A tryptophan on a β-strand of the serine-protein kinase RsbW, from Pseudonocardiaceae, was the landmark of the site considered here. Its broad indole ring faced a 72-residue minibinder, whose variants were ranked in turn against the best design so far, called the template. All structures and changes in binding described here were computed, not measured.

Target sequence: MGEVDVDGTEVTVSEHEPSTASEKPLAGADVEVRIAAAPVHLSVLRAVAADLAMRADFTLDAISDLKMAVDEACSELISRSVPDADLVCRFSVEPDQIHFSAEAPTTSLTPPSRESFGWRVLTALTDAVNTWVVPGPGDSHVLRFDLVKKRSDAVAL

Starting binder: MYEITFRQYRFILDSDGDLTVYNDDDPDAEIEGPFFKSSDDPAENLEIAFRMVAKAWGYDPYTVDFDIRRIA

Computed backbone of the complex, before any changes:
């Protein structure tokens, strides 16, 4: 969907460096983190997850589960990523949950099997999770995880 | 079994947890991958899967307009 300014109306440009262009307003992420796809950086993602969940009044168990789920999904992305890839992660704080998405360019043509250990870990820690391999630029592919963790367990104290 | 229709897309989640998205405008662009939700309600599970994907595509999952219907 393109925008055409045929009447000469000036387009105001935000001074925000990341995604100042209007072409990304539909993403809706509260926080986006781009890091090298390497295990040494996972602690940054866990810190962001913990801070957002704490601010959103998540239970301690839900915070712990979210951090571990982020760690597991991103570890899988890193293990399957092409050399020198970046991991792009997005956190969205919704009314009763956090939606985390992460993606990296991959050498894999299929997502992890639902019978894998990593998938079983994700289903145990999250309220919903999905993974896909989608087409990327040129002949490349992108592995993506989307997961949701609710603020509290079903029945709160 | 249920199907969500959204624009040119059709979303189907089978009982094994395989989420498939068909693109009626580009049949070669079919995407399939695992999805998990702990509910026993197939319509609810498909709706949750759809809203997660819609958000990933840049739509607002709470205002996006879609149809859902039983197909089996």
């Amino acid at each position: 969907m393109g925008e055409v300014d045929v009447d000469g109306t000036e387009v105001t440009v935000s001074e925000h460096e990341p995604s100042t262009a209007s072409e990304k307003p539909l993403a809706g992420a509260d926080v986006e983190v781009r890091i090298a796809a390497a295990p040494v950086h996972l602690s940054v993602l866990r810190a962001v997850a913990a801070d957002l969940a704490m601010r959103a009044d998540f239970t301690l168990d839900a915070i712990s589960d979210l951090k571990m789920a982020v760690d597991e999904a991103c570890s899988e992305l890193i293990s399957r990523s092409v050399p020198d890839a970046d991991l792009v992660c997005r956190f969205s704080v919704e009314p009763d949950q956090i939606h985390f998405s992460a993606e990296a360019p991959t050498t894999s043509l299929t997502p992890p099997s639902r019978e894998s250990f990593g998938w079983r870990v994700l289903t145990a820690l999250t309220d919903a999770v999905n993974t896909w391999v989608v087409p990327g630029p040129g002949d490349s592919h992108v592995l993506r995880f989307d997961l949701v963790k609710k603020r509290s367990d079903a029945v709160a104290l | 079994m249920y199907e969500i229709t959204f624009r040119q897309y059709r979303f189907i989640l089978d009982s094994d947890g395989d989420l498939t998205v068909y693109n009626d405008d580009d049949p070669d662009a079919e995407i399939e991958g695992p999805f998990f939700k702990s509910s026993d309600d197939p319509a609810e599970n498909l709706e949750i899967a759809f809203r997660m994907v819609a958000k990933a595509w840049g739509y607002d999952p709470y205002t996006v307009d879609f149809d859902i219907r039983r197909i089996a």

In the starting model, the binder's Leu19, Val21, Ile31 and Val53 gathered around that tryptophan, Trp132. The binder's fourth strand paired, backbone to backbone, with target Val129 and Thr131, while its helix laid Met52 and Lys55 across the target's sheet.

## Round 1: position 19

The binder was altered by p.Leu19Gln, and its predicted grip on the target was greatly loosened. Leu19, on the third strand, had rested against target Trp132; the glutamine variant could not be placed reliably. A polar amide was probably a poor substitute for a branched hydrocarbon against the indole.

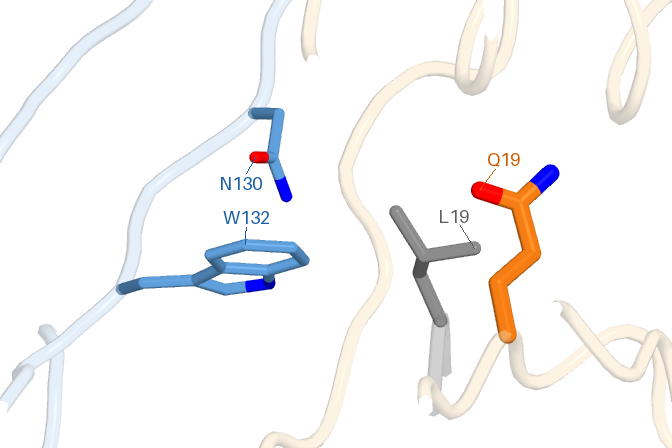
Mutation p.Leu19Gln overlaid on the template's pose, with the old side chain gray, the new one orange, and target Asn130 and Trp132 blue. Each close-up shows one of several predicted models, with close polar atoms joined by dashes; the discussion ignores those that don't recur across predictions.

## Round 2: positions 16 and 59

Variant p.Asp16Tyr/p.Tyr59Leu was predicted to be strongly affinity-lowering. Both positions lay in binder loops, where Asp16 had made a backbone hydrogen bond to target Arg114 and Tyr59 had grazed target Leu26. No dependable complex emerged. Removing a negative charge near the arginine may have hurt, but neither mutation was tested alone.

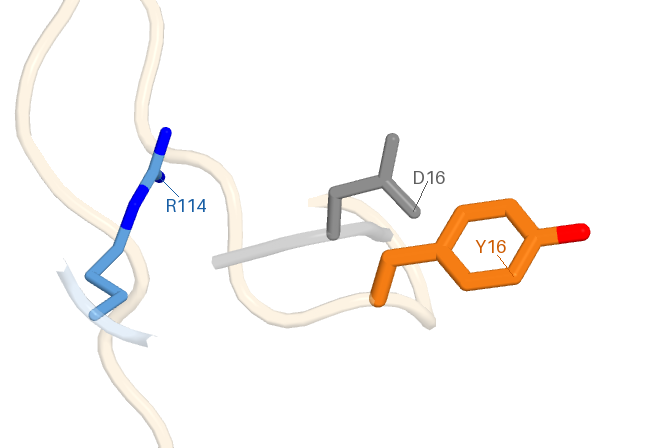
Mutation p.Asp16Tyr beside target Arg114.

## Round 3: positions 32, 55 and 56

The combination p.Glu32Lys/p.Lys55Arg/p.Ala56Gly was highly favorable for predicted binding and became the template. In the binder's helix, Arg55 kept lysine's salt bridge to target Glu94 and its packing on His99, but hydrogen-bonded to the backbone of target Gly28 instead of to Ser92. Gly56 made a backbone hydrogen bond to target Arg144, which alanine had only brushed, and binder Met52 gained contact with target Asn130. Position 32, on the fourth strand, stayed peripheral.

Arginine's longer reach and the closer approach allowed by glycine were plausible contributors, though the credit could not be divided.

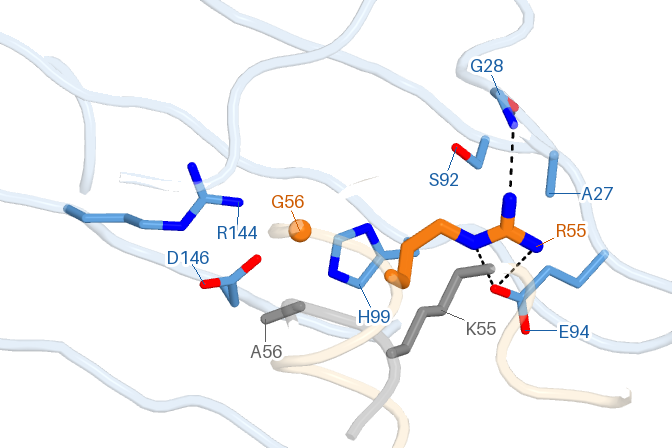
Mutations p.Lys55Arg/p.Ala56Gly among target Gly28, Ser92, Glu94, His99 and Arg144.

## Round 4: position 9

Owing to p.Tyr9Arg, the modelled complex weakened sharply. Tyr9, on the binder's second strand, had only skimmed target Glu17, so its contacts did not explain why the variant lacked a well-defined binding mode. The ring may have supported the binder's own fold.

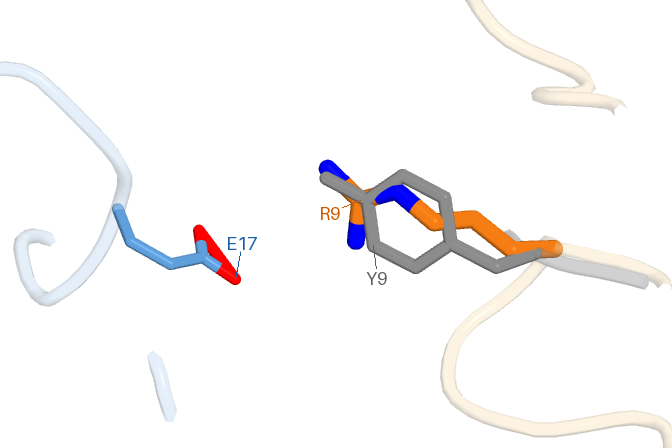
Mutation p.Tyr9Arg overlaid on the template's pose, with target Glu17.

## Round 5: position 56

With p.Gly56Ile, the binder was predicted to hold the target far less tightly. Gly56 had hydrogen-bonded through its backbone to target Arg144, whereas the isoleucine variant found no convincing fit. A bulky, β-branched side chain probably had no room where the helix came close to the target's sheet.

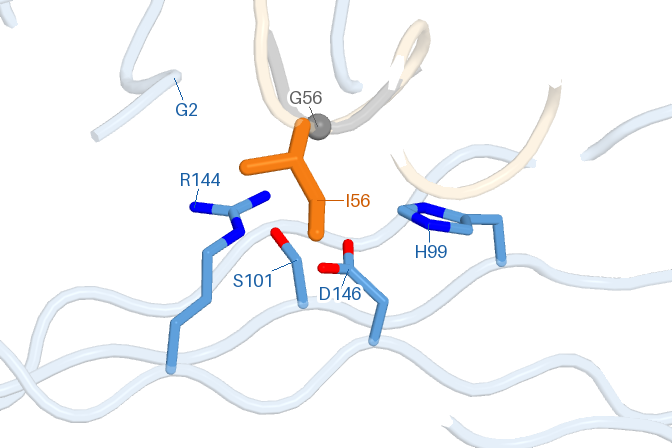
Mutation p.Gly56Ile overlaid on the template's pose, near target His99, Arg144 and Asp146.

## Round 6: positions 19 and 62

The binder received p.Leu19Tyr/p.Tyr62Asn, which loosened its computed grip severely. Leu19 had leaned on target Trp132, and loop residue Tyr62 had covered target Glu94 and Pro95 while hydrogen-bonding to the glutamate. The variant's placement was uncertain. Tyrosine may have been too large or polar at 19, or asparagine too short at 62.

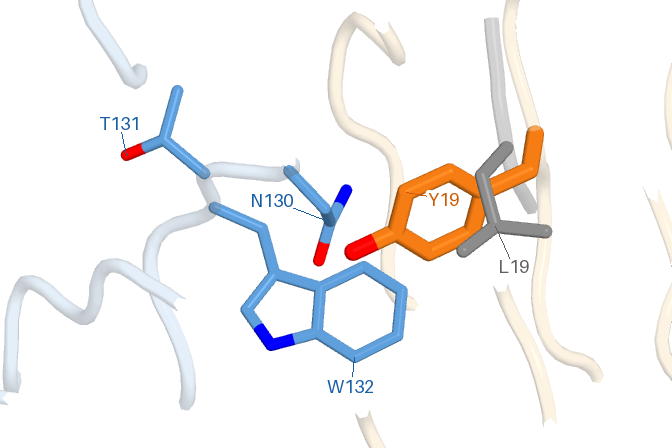
Mutation p.Leu19Tyr overlaid on the template's pose, with target Asn130, Thr131 and Trp132.

## Round 7: positions 31 and 58

Variant p.Ile31Val/p.Gly58Tyr was affinity-lowering in the prediction. On the fourth strand, Val31 still met target Trp132 and Val134. Loop residue Gly58 had lain lightly against target Lys24, while Tyr58 packed against and hydrogen-bonded to target Arg90. That new contact brought no net benefit, perhaps because valine buried less surface or the loop needed glycine's flexibility.

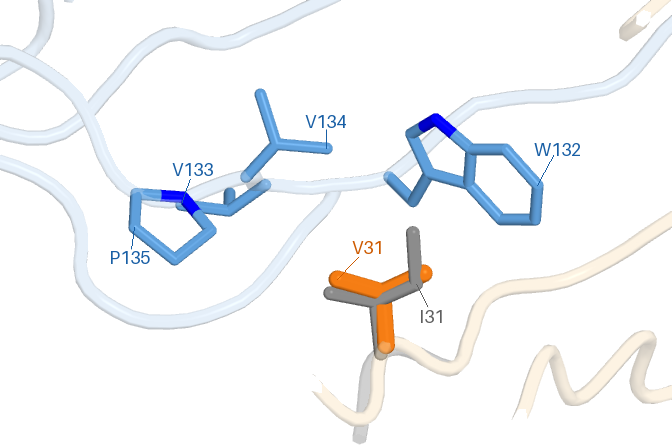
Mutation p.Ile31Val beside target Trp132, Val133, Val134 and Pro135.

## Round 8: position 37

Mutation p.Lys37Tyr was favorable for predicted binding and was carried forward. Both side chains, on the fourth strand, made only glancing contact with target Asp127 and Ala128. Elsewhere, packing was lost between binder Phe35 and target Ala128, and between binder Arg55 and target Ser92. The contacts therefore left the gain unexplained; tyrosine's general preference for β-strands was one possibility.

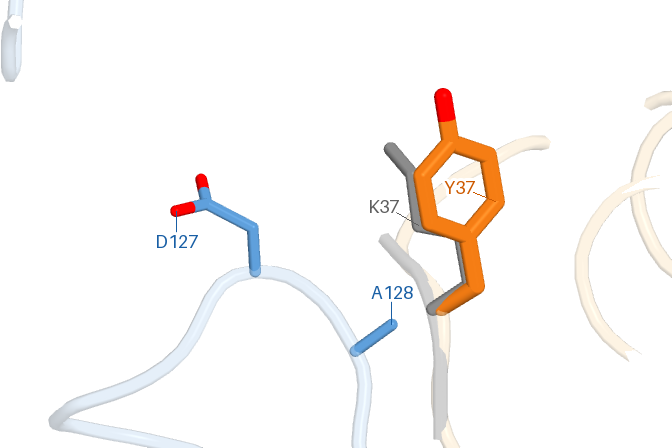
Mutation p.Lys37Tyr beside target Asp127 and Ala128.

## Round 9: positions 35, 52 and 58

Owing to p.Phe35Gln/p.Met52Trp/p.Gly58Tyr, the predicted complex became much weaker, with no trustworthy arrangement. Helix residue Met52 had nestled among target His99, Ala128, Val129, Asn130, Asp146 and Val148. Binder Gly58 had shared a backbone hydrogen bond with target Leu26, while Phe35 had been marginal. A rigid indole may not have fitted where flexible methionine did, although the other mutations could also have contributed.

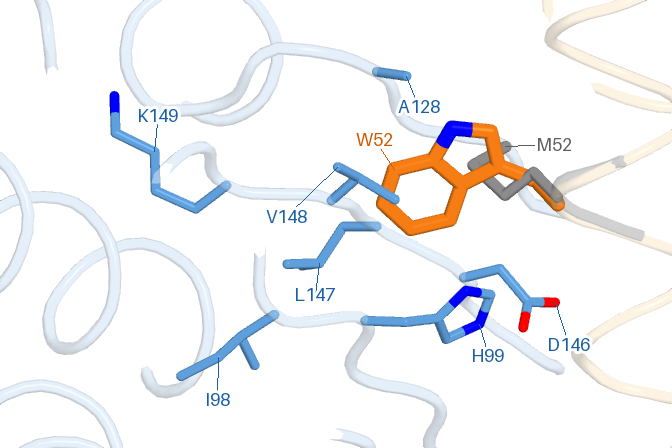
Mutation p.Met52Trp overlaid on the template's pose, among target His99, Ala128, Asp146 and Val148.

## Round 10: position 59

With p.Tyr59Glu, the binder was expected to bind about as tightly as before, and the template was retained. Tyr59 had lain against target Pro25, whereas glutamate found no lasting partner. The bond from binder Gly56 to target Arg144 also disappeared. Neither contact, it seemed, was essential.

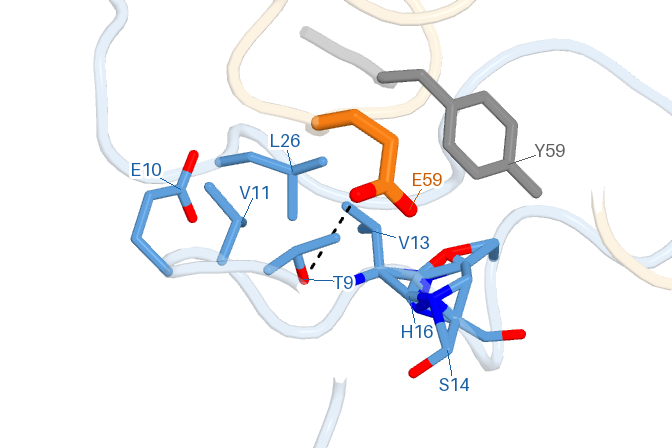
Mutation p.Tyr59Glu with target residues including Val13, Ser14, His16 and Leu26.

## Round 11: position 34

The binder was altered by p.Pro34Gln, and its modelled grip slackened greatly. Pro34, on the fourth strand, had fitted against target Pro111, Arg114, Trp119 and Thr131. Glutamine kept the backbone pairing with Thr131 and added a hydrogen bond to Arg114, but gave up the Pro111 contact and a backbone bond to target Asn130. Binder Gly17 also lost its bond to Arg114. Proline's compact ring and constrained backbone apparently mattered more than a new polar contact.

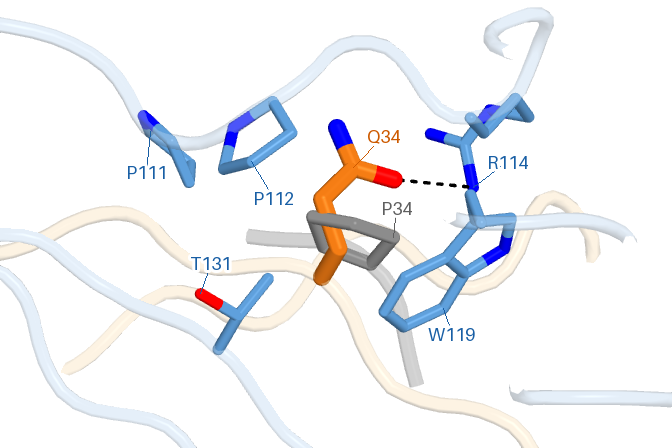
Mutation p.Pro34Gln among target Pro111, Arg114, Trp119 and Thr131.

## Round 12: positions 34 and 60

Variant p.Pro34Ser/p.Asp60Tyr was computed to be strongly affinity-lowering. Ser34 hydrogen-bonded to target Arg114 but lacked proline's packing against Pro111 and Thr131, and binder Gly17 and Gly56 lost their backbone bonds to the target. Loop position 60 went from no stable contact to a faint one with target Pro25. Given the previous round, losing proline was the likelier cause.

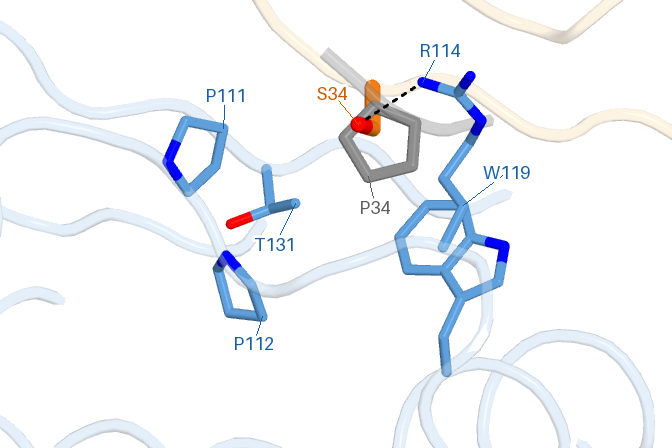
Mutation p.Pro34Ser among target Pro111, Arg114, Trp119 and Thr131.

## Round 13: positions 33 and 56

The pair p.Gly33Gln/p.Gly56Phe was very unfavorable for predicted binding. Gly33, on the fourth strand, had sat lightly beside target Pro111 and Asn130 through Trp132, and Gly56 had bonded to target Arg144. The variant had no settled position. Crowding at 56 would agree with the isoleucine result, though a side chain at 33 might also have interfered.

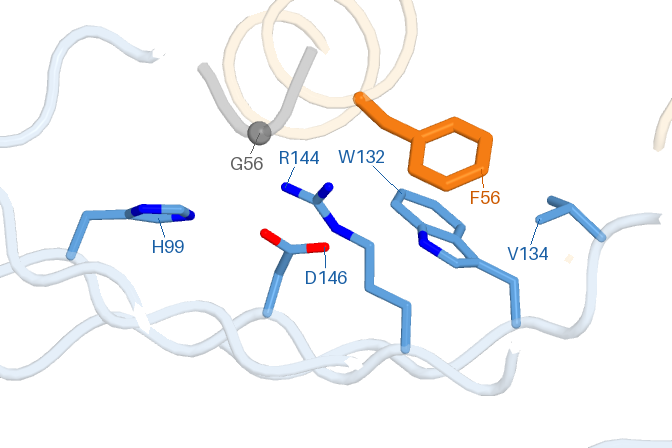
Mutation p.Gly56Phe near target His99, Trp132, Arg144 and Asp146.

## Round 14: positions 16, 31 and 52

Owing to p.Asp16Leu/p.Ile31Leu/p.Met52Arg, the computed complex weakened drastically, leaving no reliable contacts to inspect. Previously, Asp16 had engaged target Arg114, Ile31 had covered target Trp132 and Val134, and Met52 had occupied the patch around target Val129 and Val148. Burying arginine's charge in that partly nonpolar patch was a plausible penalty, but it was not isolated.

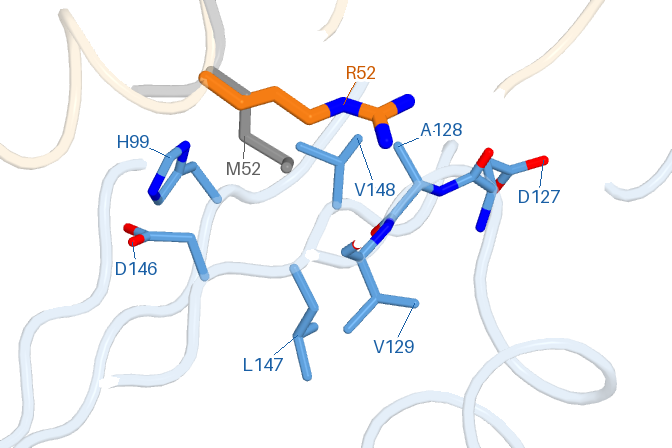
Mutation p.Met52Arg overlaid on the template's pose, among target His99, Val129, Asp146 and Val148.

## Round 15: positions 33 and 34

With p.Gly33Tyr/p.Pro34Phe, the binder was predicted to bind far less tightly. Gly33 had skirted the target's strand and Pro34 had paired with its Thr131, but the variant could not be seated with confidence. Adjacent aromatic rings probably overfilled the space beside target Pro111 and Trp119, on top of the cost of losing proline.

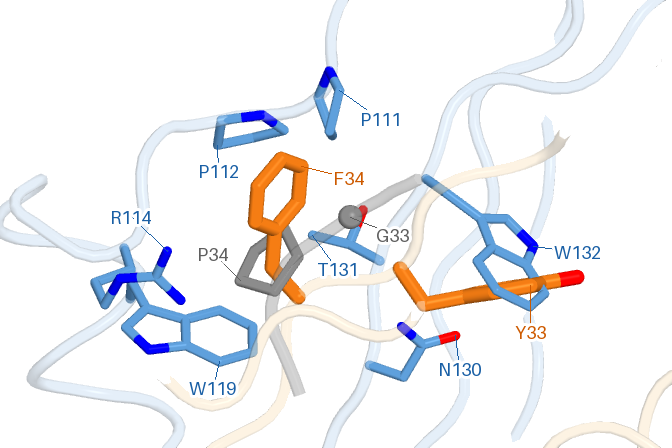
Mutations p.Gly33Tyr/p.Pro34Phe overlaid on the template's pose, with target Pro111, Trp119, Thr131 and Trp132.

## Round 16: positions 36 and 37

The binder was altered by p.Phe36Tyr/p.Tyr37Ser. Its predicted grip tightened greatly, and it became the template. Tyr36 preserved phenylalanine's packing on target Thr123 and Val129 and its backbone pairing with Val129. Ser37 settled against target Ala128, which tyrosine had hardly reached, and binder Phe35 returned there too. New backbone hydrogen bonds joined binder Ser38 to target Asp127 and binder Met52 to target His99.

A smaller residue at 37 may have let the strands pair further along, while the hydroxyl at 36 may have suited a partly exposed edge. Neither was tested separately.

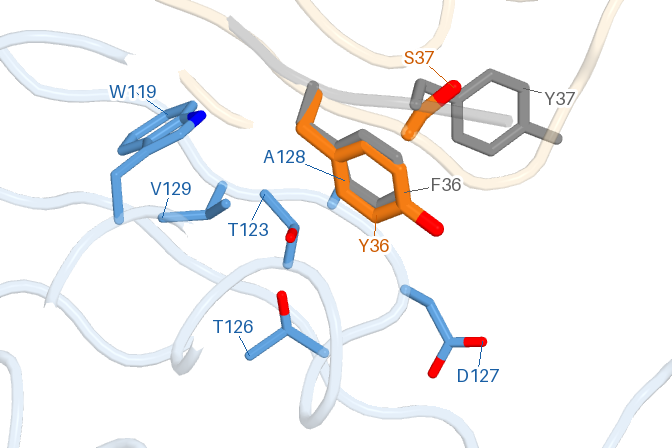
Mutations p.Phe36Tyr/p.Tyr37Ser beside target Thr123, Asp127, Ala128 and Val129.

## Round 17: positions 7 and 53

Variant p.Arg7Lys/p.Val53Ala was predicted to lower affinity. Loop residue Arg7 had hydrogen-bonded to the backbone of target Glu23; lysine kept the charge but made no persistent contact. In the helix, Ala53 still touched target Trp132, while neighboring Met52 lost its bond to target His99 and its packing on Asn130. Either the missing guanidinium or thinner cover over the indole could have been responsible.

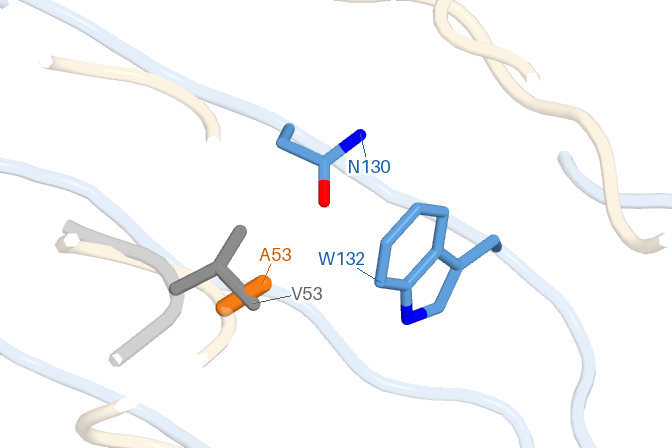
Mutation p.Val53Ala beside target Asn130 and Trp132.

## Round 18: positions 32, 34 and 59

The combination p.Lys32Glu/p.Pro34Asn/p.Tyr59Phe was unfavorable for modelled binding. Asn34 hydrogen-bonded to target Arg114 and the Pro112 backbone but surrendered proline's packing on Pro111 and Thr131. Arg114 also lost its bond to binder Gly17 and its salt bridge with binder Asp18. Position 32 remained peripheral, and Phe59 left target Lys24 and Pro25. New packing elsewhere, including binder Tyr36 against target Trp119, may have softened the loss relative to other proline replacements.

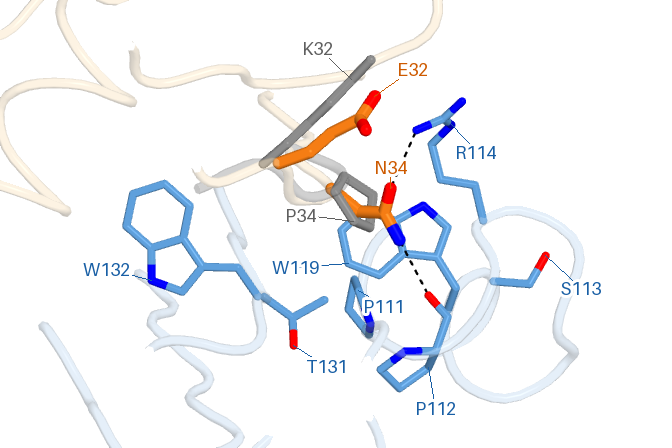
Mutations p.Lys32Glu/p.Pro34Asn with target Pro111, Pro112, Arg114, Trp119 and Trp132.

## The best design and what the target favored

The template from round 16 ranked best overall, with predicted binding far better than the start. It differed from the starting binder by p.Glu32Lys/p.Phe36Tyr/p.Lys37Ser/p.Lys55Arg/p.Ala56Gly.

Final binder: MYEITFRQYRFILDSDGDLTVYNDDDPDAEIKGPFYSSSDDPAENLEIAFRMVARGWGYDPYTVDFDIRRIA

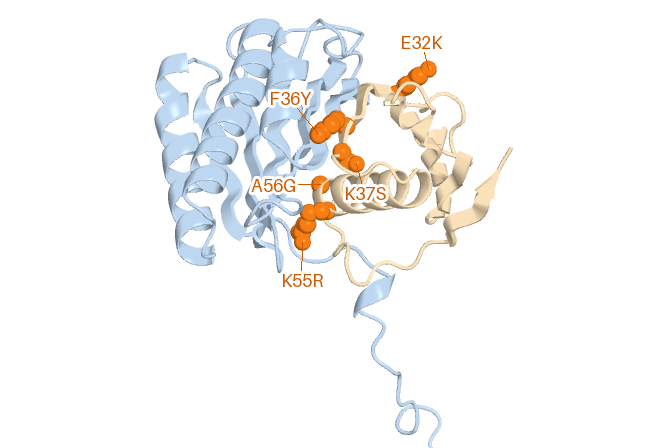
The final complex, with the target pale blue, the binder pale orange, and side chains that differ from the start as orange spheres.

The predictions favored a binder strand paired with the target's backbone at Thr131, Val129 and Asp127. On that strand they preferred proline at 34, against target Pro111 and Trp119, and the combination of an aromatic tyrosine at 36 with a small serine at 37. Around target Trp132, the best design kept aliphatic side chains at binder positions 19, 21, 31 and 53, with the clearest evidence for Leu19. Binder residues 16 to 18 offered backbone hydrogen bonds and an acidic side chain to target Arg114.

On the binder's helix, the favored arrangement was flexible methionine at 52, long polar arginine at 55 and glycine at 56, followed by Tyr62 in the loop over target Glu94 and Pro95. Binder position 59 appeared more permissive.

Single mutations argued against bulk at 56, a polar amide at 19 or 34, and arginine in place of the binder's Tyr9. Tryptophan or arginine at 52, and larger residues at 33 or 58, were disfavored only as parts of combinations. In these predictions, a new side-chain hydrogen bond never repaid the loss of proline's close fit at 34.